Changing a nanobody against thioredoxin, one mutant at a time

The starting design was a nanobody that sat with its CDR3 loop along a strand of its target, a thioredoxin from Planctomycetota. Its CDR2 loop leaned against a nearby helix and the loop leading into it. The structures and outcomes described here all came from a structural model and remain untested predictions.

Target sequence: MSEENKEVKSMFFSSSHTIEHVTTADFQSRVLQSTKPVLVDFYADWCPPCRMLAPVLQEVAREIDHVEIVKVNVDQEPRLASQYRVSAIPTLILFKDGQPVERITGFLPKQELKQLLAQYE

Starting nanobody: QVQLVETGGGLVQAGGSLRLSCAASGSLSSIKSMGWFRQAPGKEREFVATISSSINYAYYADSVKGRFTISRDNGKNMVYLQMHSLKPEDTAIYYCAAIRYLITTDPAEVDYWGQGTQVTVSS

This is the structural model for those sequences.
């Protein structure tokens, strides 16, 4: 009973490579106060290019350790979206030392994203 | 403080080609990408293509992929839009855009606009 339940859960777990949701409540600690650069994916569930970007971000998260990748649902976190002037999705914002240093609105393929993030090693 | 001047618009038959040019001048150090947007009569201004200087990446609207090519000459601060296989629905005013973001498809995120150049595609 519990053994099969654990096995099913472990099939869906990616340990240190899971892209976690960030909310208004934990944005300061998870993003602004991070010692690593943090790439924030501002997205919504209804957004087709956001769905195309999600697997790209998952692949990059598995391959790159020097940048943390997180996501913010703009329908659930409208104050964060407003604060960072997110008016179109997906929007990727790279934070370093608490400051936005890169901004991409729209889809970016894996190779180009890795090339961008390599500049912050 | 950034000025953008488009040239190359005109009248062309369907299936034809045009090349648009945009000359940029002024304080360009903060510009991360340049691109083209268009506005057909009675429509909102829409994304066509952008090109980033830092990662050498060109991004296109689905409606123009395979027909349009954006390119740049960084030494002359020029951006070009080569348009092939033009269709009547490509008829619009085409605007050069300079952007402080690496990539944007949202006209509200464009920092500087040109005056526009008319492209008319007749059947």
């Amino acid at each position: 009973m519990s053994e099969e339940n654990k096995e099913v859960k472990s099939m869906f777990f990616s340990s240190s490579h899971t892209i976690e949701h960030v909310t208004t409540a934990d944005f300061q600690s998870r993003v602004l106060q991070s010692t690593k650069p943090v790439l924030v994916d501002f997205y919504a569930d209804w957004c087709p290019p956001c769905r195309m970007l999600a697997p790209v971000l998952q692949e990059v998260a598995r391959e790159i350790d020097h940048v943390e990748i997180v996501k913010v649902n703009v329908d659930q976190e409208p104050r964060l979206a407003s604060q960072y002037r997110v008016s179109a999705i997906p929007t990727l914002i790279l934070f370093k030392d608490g400051q936005p240093v890169e901004r991409i609105t729209g889809f970016l393929p894996k190779q180009e994203l890795k090339q961008l993030l390599a500049q912050y090693e | 403080q950034v000025q953008l001047v488009e040239t190359g618009g005109g009248l062309v038959q369907a299936g034809g080609s045009l090349r648009l040019s945009c000359a940029a001048s002024g304080s360009l150090s903060s510009i991360k990408s340049m691109g083209w947007f268009r506005q057909a009569p009675g429509k909102e201004r829409e994304f066509v293509a952008t090109i980033s200087s830092s990662i050498n990446y060109a991004y296109y609207a689905d409606s123009v992929k395979g027909r349009f090519t954006i390119s740049r000459d960084n030494g002359k601060n020029m951006v070009y839009l080569q348009m092939h296989s033009l269709k009547p629905e490509d008829t619009a005013i085409y605007y050069c855009a300079a952007i402080r973001y690496l990539i944007t498809t949202d006209p509200a995120e464009v920092d500087y606009w040109g005056q526009g150049t008319q492209v008319t595609v007749s059947s």

Residues are numbered sequentially along each chain, without an antibody numbering scheme. In CDR3, L102 and I103 made backbone hydrogen bonds with the target's R103 and T105, while Y101, D106 and E109 added side-chain contacts. K32 in CDR1 reached the same target strand, and I55 and Y57 in CDR2 covered the area around the target's L108. Each mutant was made from the best design so far, called the parent sequence, and compared with it.

The first mutant was I55T. The nanobody's I55 had rested against the target's L108, Q115 and L116. With this change made, binding was predicted to be poorer. The model could not place the mutant reliably, so there were no new contacts to read. Threonine is smaller and more polar than isoleucine, and probably covered the two leucines less well.

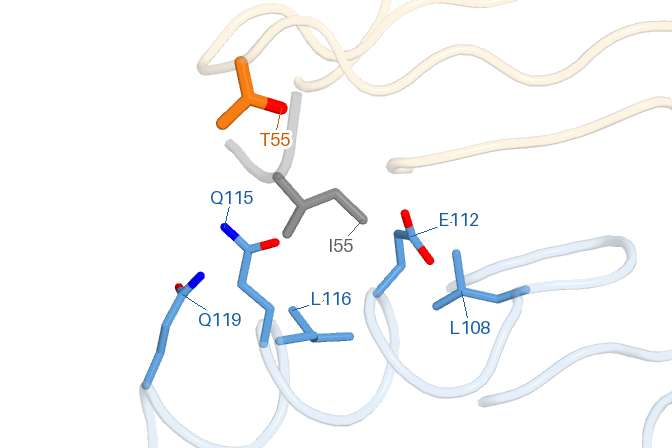
I55T laid onto the parent's pose near target L108, Q115 and L116, with the old side chain in gray, the new one in orange and target residues in blue. Throughout, dashed lines are the polar contacts of just the one model drawn; the text counts only contacts that most of the models share.

Y57R replaced a CDR2 tyrosine that lay across the target's L108, P109 and E112. The predicted effect on binding was strongly unfavorable, and no dependable pose emerged. Arginine might seem a natural partner for the glutamate, but a flat ring against leucine and proline was probably worth more.

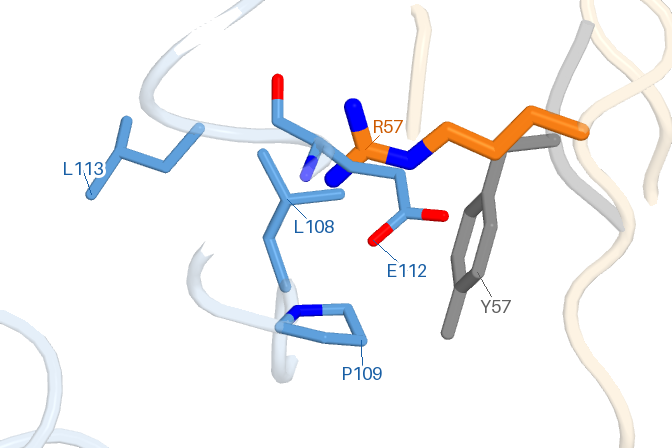
Y57R laid onto the parent's pose beside target L108, P109 and E112.

L102D changed the CDR3 leucine whose backbone paired with the target's R103 and whose side chain touched target I104 and L116. With aspartate there, the target was expected to be held far more weakly. The binding position became uncertain, plausibly because burying a charge against hydrophobic residues strips away its water and offers little in return.

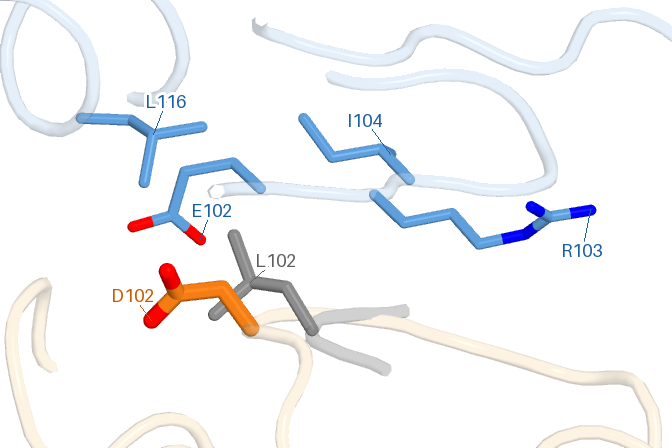
L102D with target R103, I104 and L116.

Y59K altered a CDR2 residue that only grazed the target's F107. With lysine in place, predicted binding was comparable, and the parent sequence stayed. The lysine also just brushed F107, so the swap seemed to have little to gain or lose.

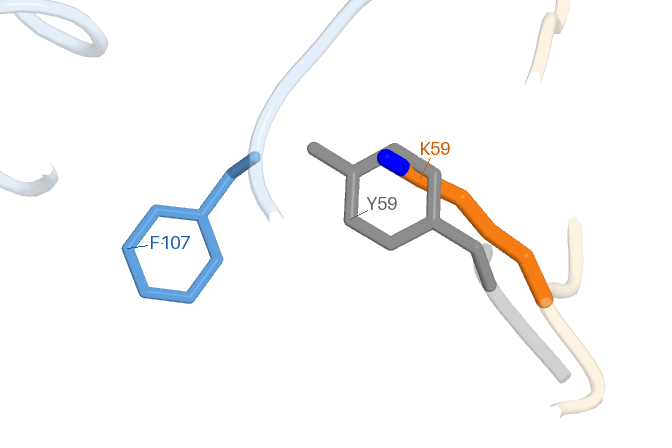
Y59K next to target F107.

Y101W enlarged a CDR3 ring that leaned on the target's R103. The computed effect was favorable, and this mutant became the parent sequence. Tryptophan touched both E102 and R103 on the target, probably because its broader ring spanned more of the strand. Elsewhere, the nanobody's L102 gained packing and a backbone hydrogen bond with target E102, and its Y59 gained a hydrogen bond to the backbone of target F107.

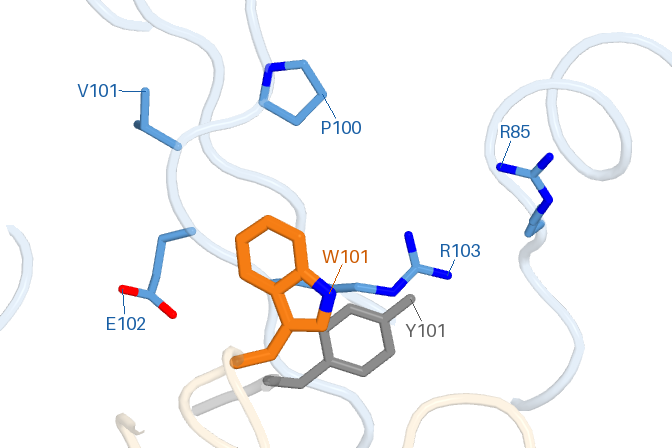
Y101W beside the target strand from P100 to R103.

K32P+S54G+Y59P changed CDR1 and CDR2 together. K32 had formed a salt bridge with target E102 and a hydrogen bond to the backbone of target V101. S54 had skimmed the target's Q115 and Q119, while Y59 had lain on target G106 and F107, bonding to the latter's backbone. The mutant was predicted to hold the target far more weakly, and it had no reliable pose. Lost contacts or a backbone disturbed by proline and glycine could have been responsible, but no single change could be blamed.

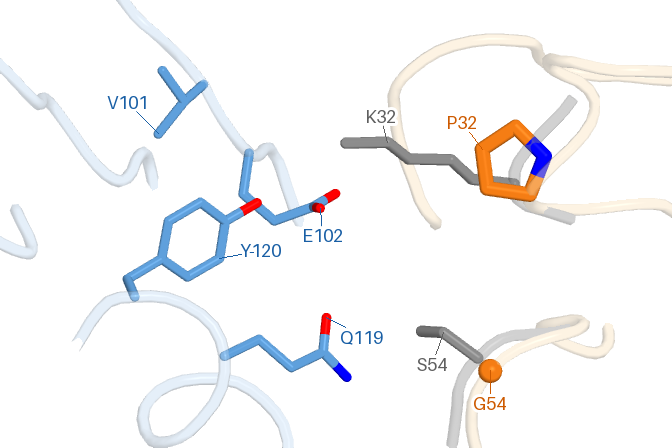
K32P and S54G laid onto the parent's pose near target V101, E102, Q119 and Y120.

Y59I changed only the tyrosine that touched the target's G106 and F107. With isoleucine substituted, modelled binding was much poorer, and the complex was poorly defined. Without a trustworthy structure, the cause remained unclear.

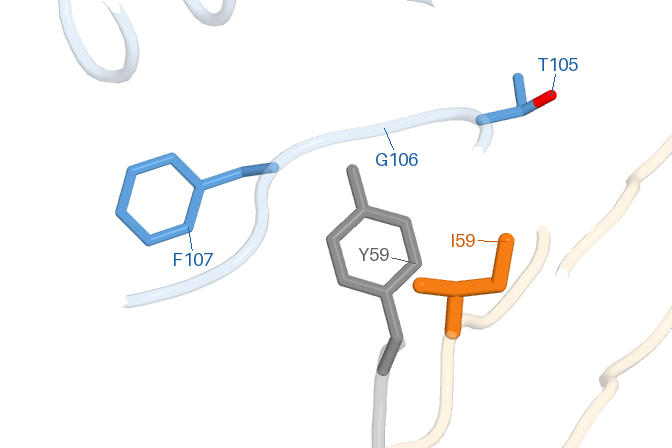
Y59I with target T105, G106 and F107.

Y59F kept that ring but removed the hydroxyl that bonded to the backbone of target F107. The prediction was strongly unfavorable, again without a settled pose. The missing hydrogen bond was a tempting explanation, but this mutant alone could not establish that the bond was required.

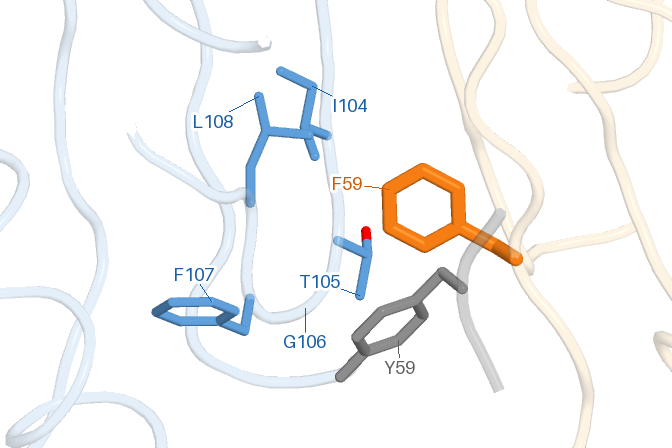
Y59F beside the target stretch from I104 to L108.

E109Y replaced a CDR3 glutamate that lay against the target's R103, formed a salt bridge with it and hydrogen-bonded to target T105. With this change, the expected grip on the target was far weaker. The model found no convincing placement, perhaps because a bulky, neutral ring could not stand in for the charge pairing.

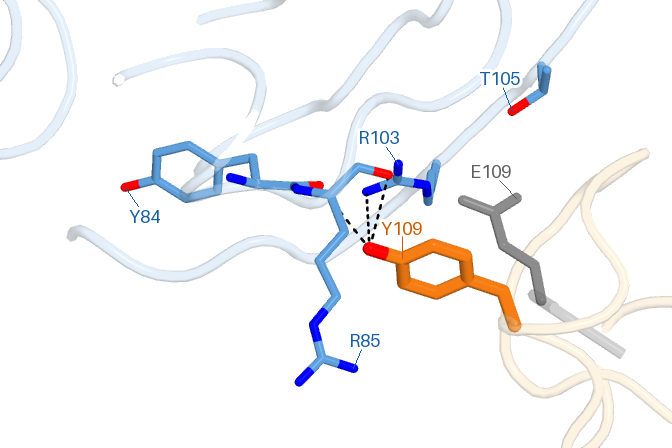
E109Y among target R85, R103 and T105.

Y59T put a small polar residue in place of the tyrosine on target G106 and F107. Binding was predicted to be about the same, and the parent sequence was kept. Threonine made no lasting contact with the target. The nanobody's I103 gained a backbone hydrogen bond with target R103, while its K32 lost the bond to target V101 and its L102 lost contact with target E102. The tyrosine's hydrogen bond therefore looked dispensable, and the contacts did not explain why threonine was tolerated when isoleucine and phenylalanine were not.

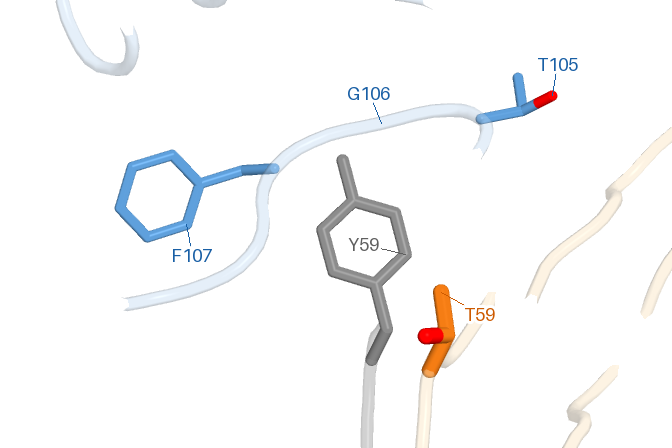
Y59T near target T105, G106 and F107.

S54T+I103N+D111A combined changes in CDR2 and CDR3. S54 had only skimmed target Q115 and Q119, and D111 had no consistent partner. I103 had rested on target I104 and paired backbones with target T105. This mutant was predicted to hold the target far more tightly, and all three changes joined Y101W in the parent sequence.

The new N103 touched target I104 and T105 and used its side chain to bond to the latter's backbone. T54 brushed target Q119, and A111 made no steady contact. The nanobody's W101 spread onto target P100 and V101, its Y59 traded target F107 for T105, and its L102 stopped packing against target E102. An amide suits the exposed backbone of a strand, so asparagine may have helped, but none of the three changes was tested alone.

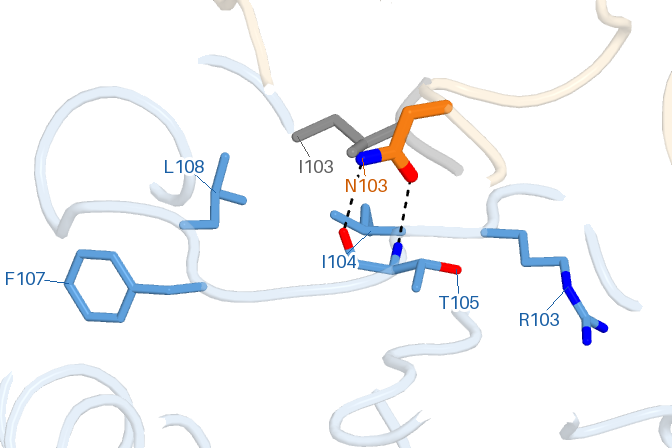
I103N with target R103, I104, T105 and F107.

K32W+T105S+E109Q altered three polar residues. K32 had bonded to target V101 and E102, the nanobody's T105 had touched the target's own T105, and E109 by now formed its salt bridge with target R85. With these changes made, computed binding was much poorer and the pose was unresolved. Removing the charges behind both salt bridges was a plausible cause, though the individual effects could not be separated.

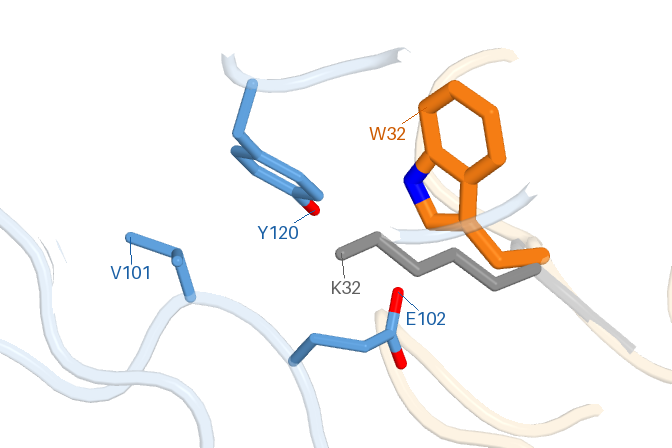
K32W laid onto the parent's pose near target V101, E102 and Y120.

I55K placed a charge where the nanobody's isoleucine now met E112, Q115 and L116 on the target helix. The modelled effect was strongly unfavorable, leaving no reliable structure to inspect. Together with I55T, this suggested that the site preferred a hydrophobic side chain despite the nearby glutamate.

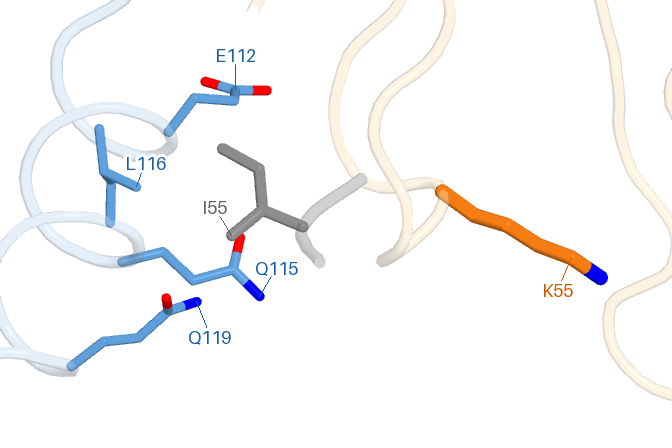
I55K laid onto the parent's pose against target E112, Q115 and L116.

I55F+Y57G+L102F changed that same helix contact along with two others. Y57 had covered target L108, P109 and E112 and bonded to the backbone of target F107. L102 had touched target I104 and L116, with its backbone bonded to target E102 and R103. The predicted hold on the target was far weaker, and the model could not settle on an arrangement. Losing the tyrosine ring or crowding the interface might have been the cause.

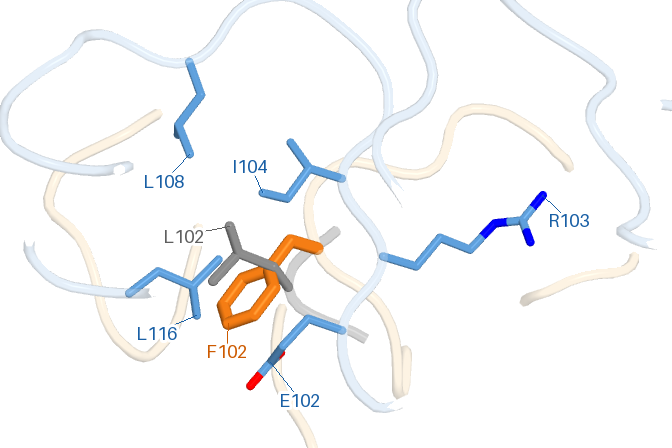
The L102F change of the triple mutant, with target I104, L108 and L116.

K32Y exchanged the CDR1 lysine that bonded to the target's V101 backbone and E102 side chain. With tyrosine there, binding was expected to be much poorer. No clear pose was found, as with the mutants carrying proline or tryptophan here. All three results fitted a need for a flexible, positively charged side chain.

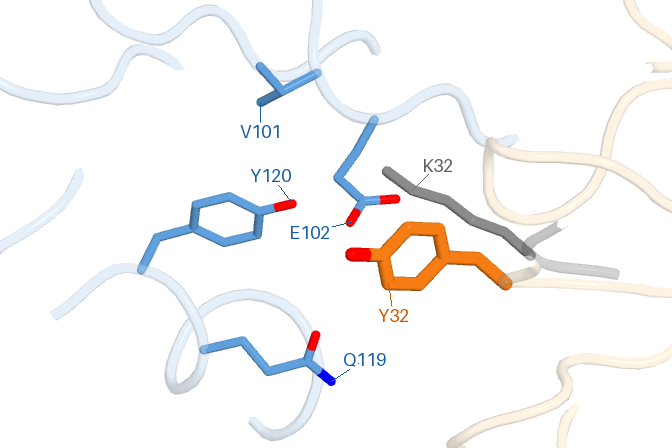
K32Y near target V101, E102 and Y120.

L102F, on its own, enlarged the CDR3 side chain that sat on target I104 and L116. The predicted effect was favorable, and the change was carried into the parent sequence. Phenylalanine kept the leucine's contacts and backbone hydrogen bonds and added packing against target E102 and L108. Meanwhile, the nanobody's Y59 let go of target T105 and its N103 let go of target I104. The ring probably filled the hydrophobic patch more completely. This also suggested that the trouble with I55F+Y57G+L102F lay in the other changes or in their combination.

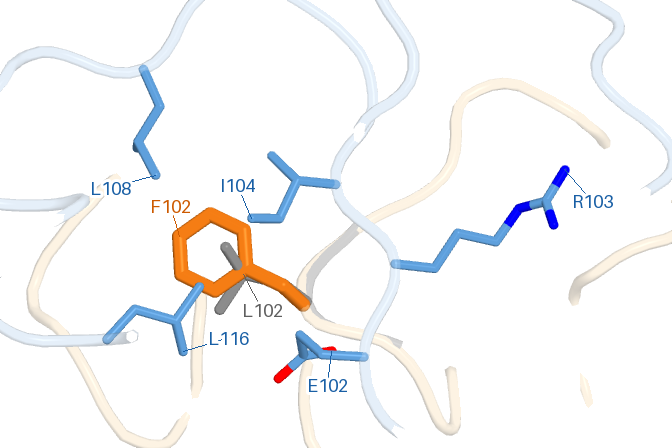
L102F alone, with target E102, I104, L108 and L116.

W101F+F102Y+N103F changed three neighbors in CDR3. W101 had covered the target from P100 to R103, F102 had occupied the patch of target I104, L108 and L116, and N103 had bonded to the backbone of target T105. With this set, the target was expected to be held far more weakly, and no pose could be trusted. A smaller ring, a hydroxyl in a hydrophobic site and a lost amide could each have contributed.

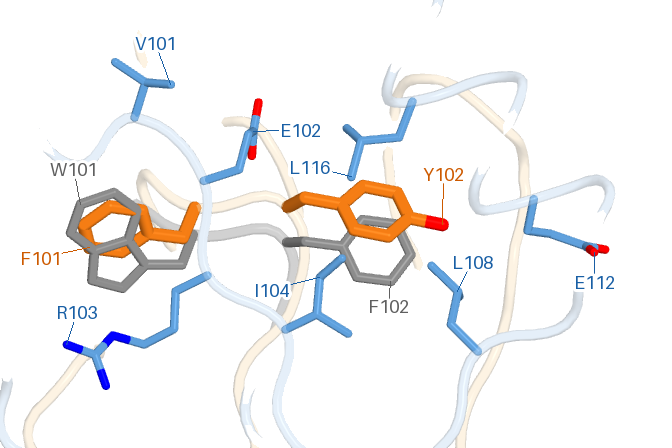
F102Y and W101F with target V101, E102, R103, I104 and L116.

I55F+F102D+N103R replaced the isoleucine on the target helix, the phenylalanine in the hydrophobic patch and the asparagine against target T105. With these changes made, predicted binding was much poorer, although the model did place this mutant. F55 touched target L108 and E112, and the new arginine formed hydrogen bonds to the target backbone at R103, T105, G106 and F107. However, D102 sat near the like charge of target E102 and no longer reached target L108 or L116. The nanobody's K32 and Y57 also lost hydrogen bonds to target Y120 and F107, respectively. Repulsion and lost hydrophobic packing probably outweighed the new bonds, in line with the earlier L102D result.

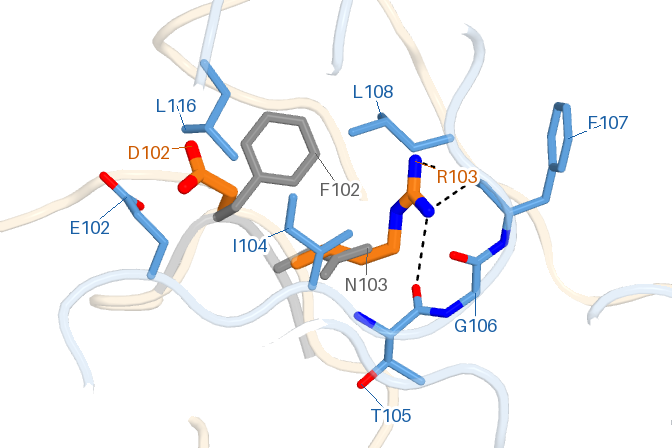
F102D and N103R with target E102, I104, T105, G106 and F107.

The best design overall carried S54T+Y101W+L102F+I103N+D111A. It was predicted to bind far better than the starting nanobody, and its interface was modelled with confidence.

Final nanobody: QVQLVETGGGLVQAGGSLRLSCAASGSLSSIKSMGWFRQAPGKEREFVATISSTINYAYYADSVKGRFTISRDNGKNMVYLQMHSLKPEDTAIYYCAAIRWFNTTDPAEVAYWGQGTQVTVSS

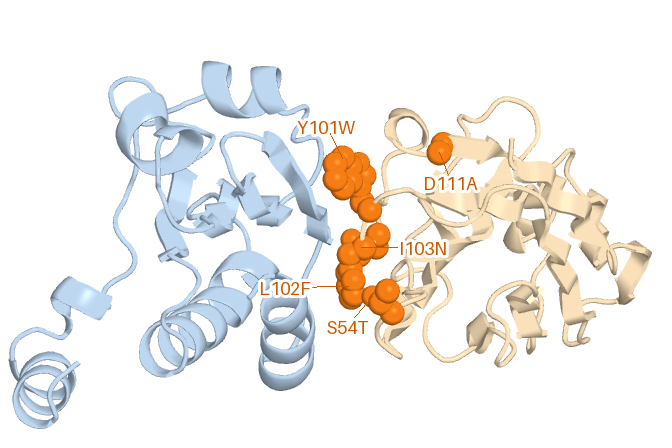
The whole final complex, with the target in pale blue, the nanobody in pale orange and the side chains that differ from the start as orange spheres.

For this target, the predictions favored a binder that followed the strand from P100 to T105 and covered the hydrophobic patch beside it. In CDR3, that meant a broad aromatic residue at 101 and a large hydrophobic one at 102, where phenylalanine reached target I104, L108 and L116 while its backbone paired with the strand. Asparagine at 103 offered a hydrogen bond to the target backbone, although its apparent benefit came only alongside S54T and D111A.

Around that core, the predictions favored keeping the nanobody's hydrophobic I55 against the helix and its aromatic Y57 over target L108 and P109. They also favored complementary charges, with K32 facing target E102 and E109 facing target R85 or R103. Binder position 59 was erratic, tolerating threonine and, in the starting design, lysine, but not isoleucine or phenylalanine. The changes to avoid in the binder were an acid at 102, a polar or charged residue at 55, loss of the ring at 57, and loss of the charge at 32 or 109.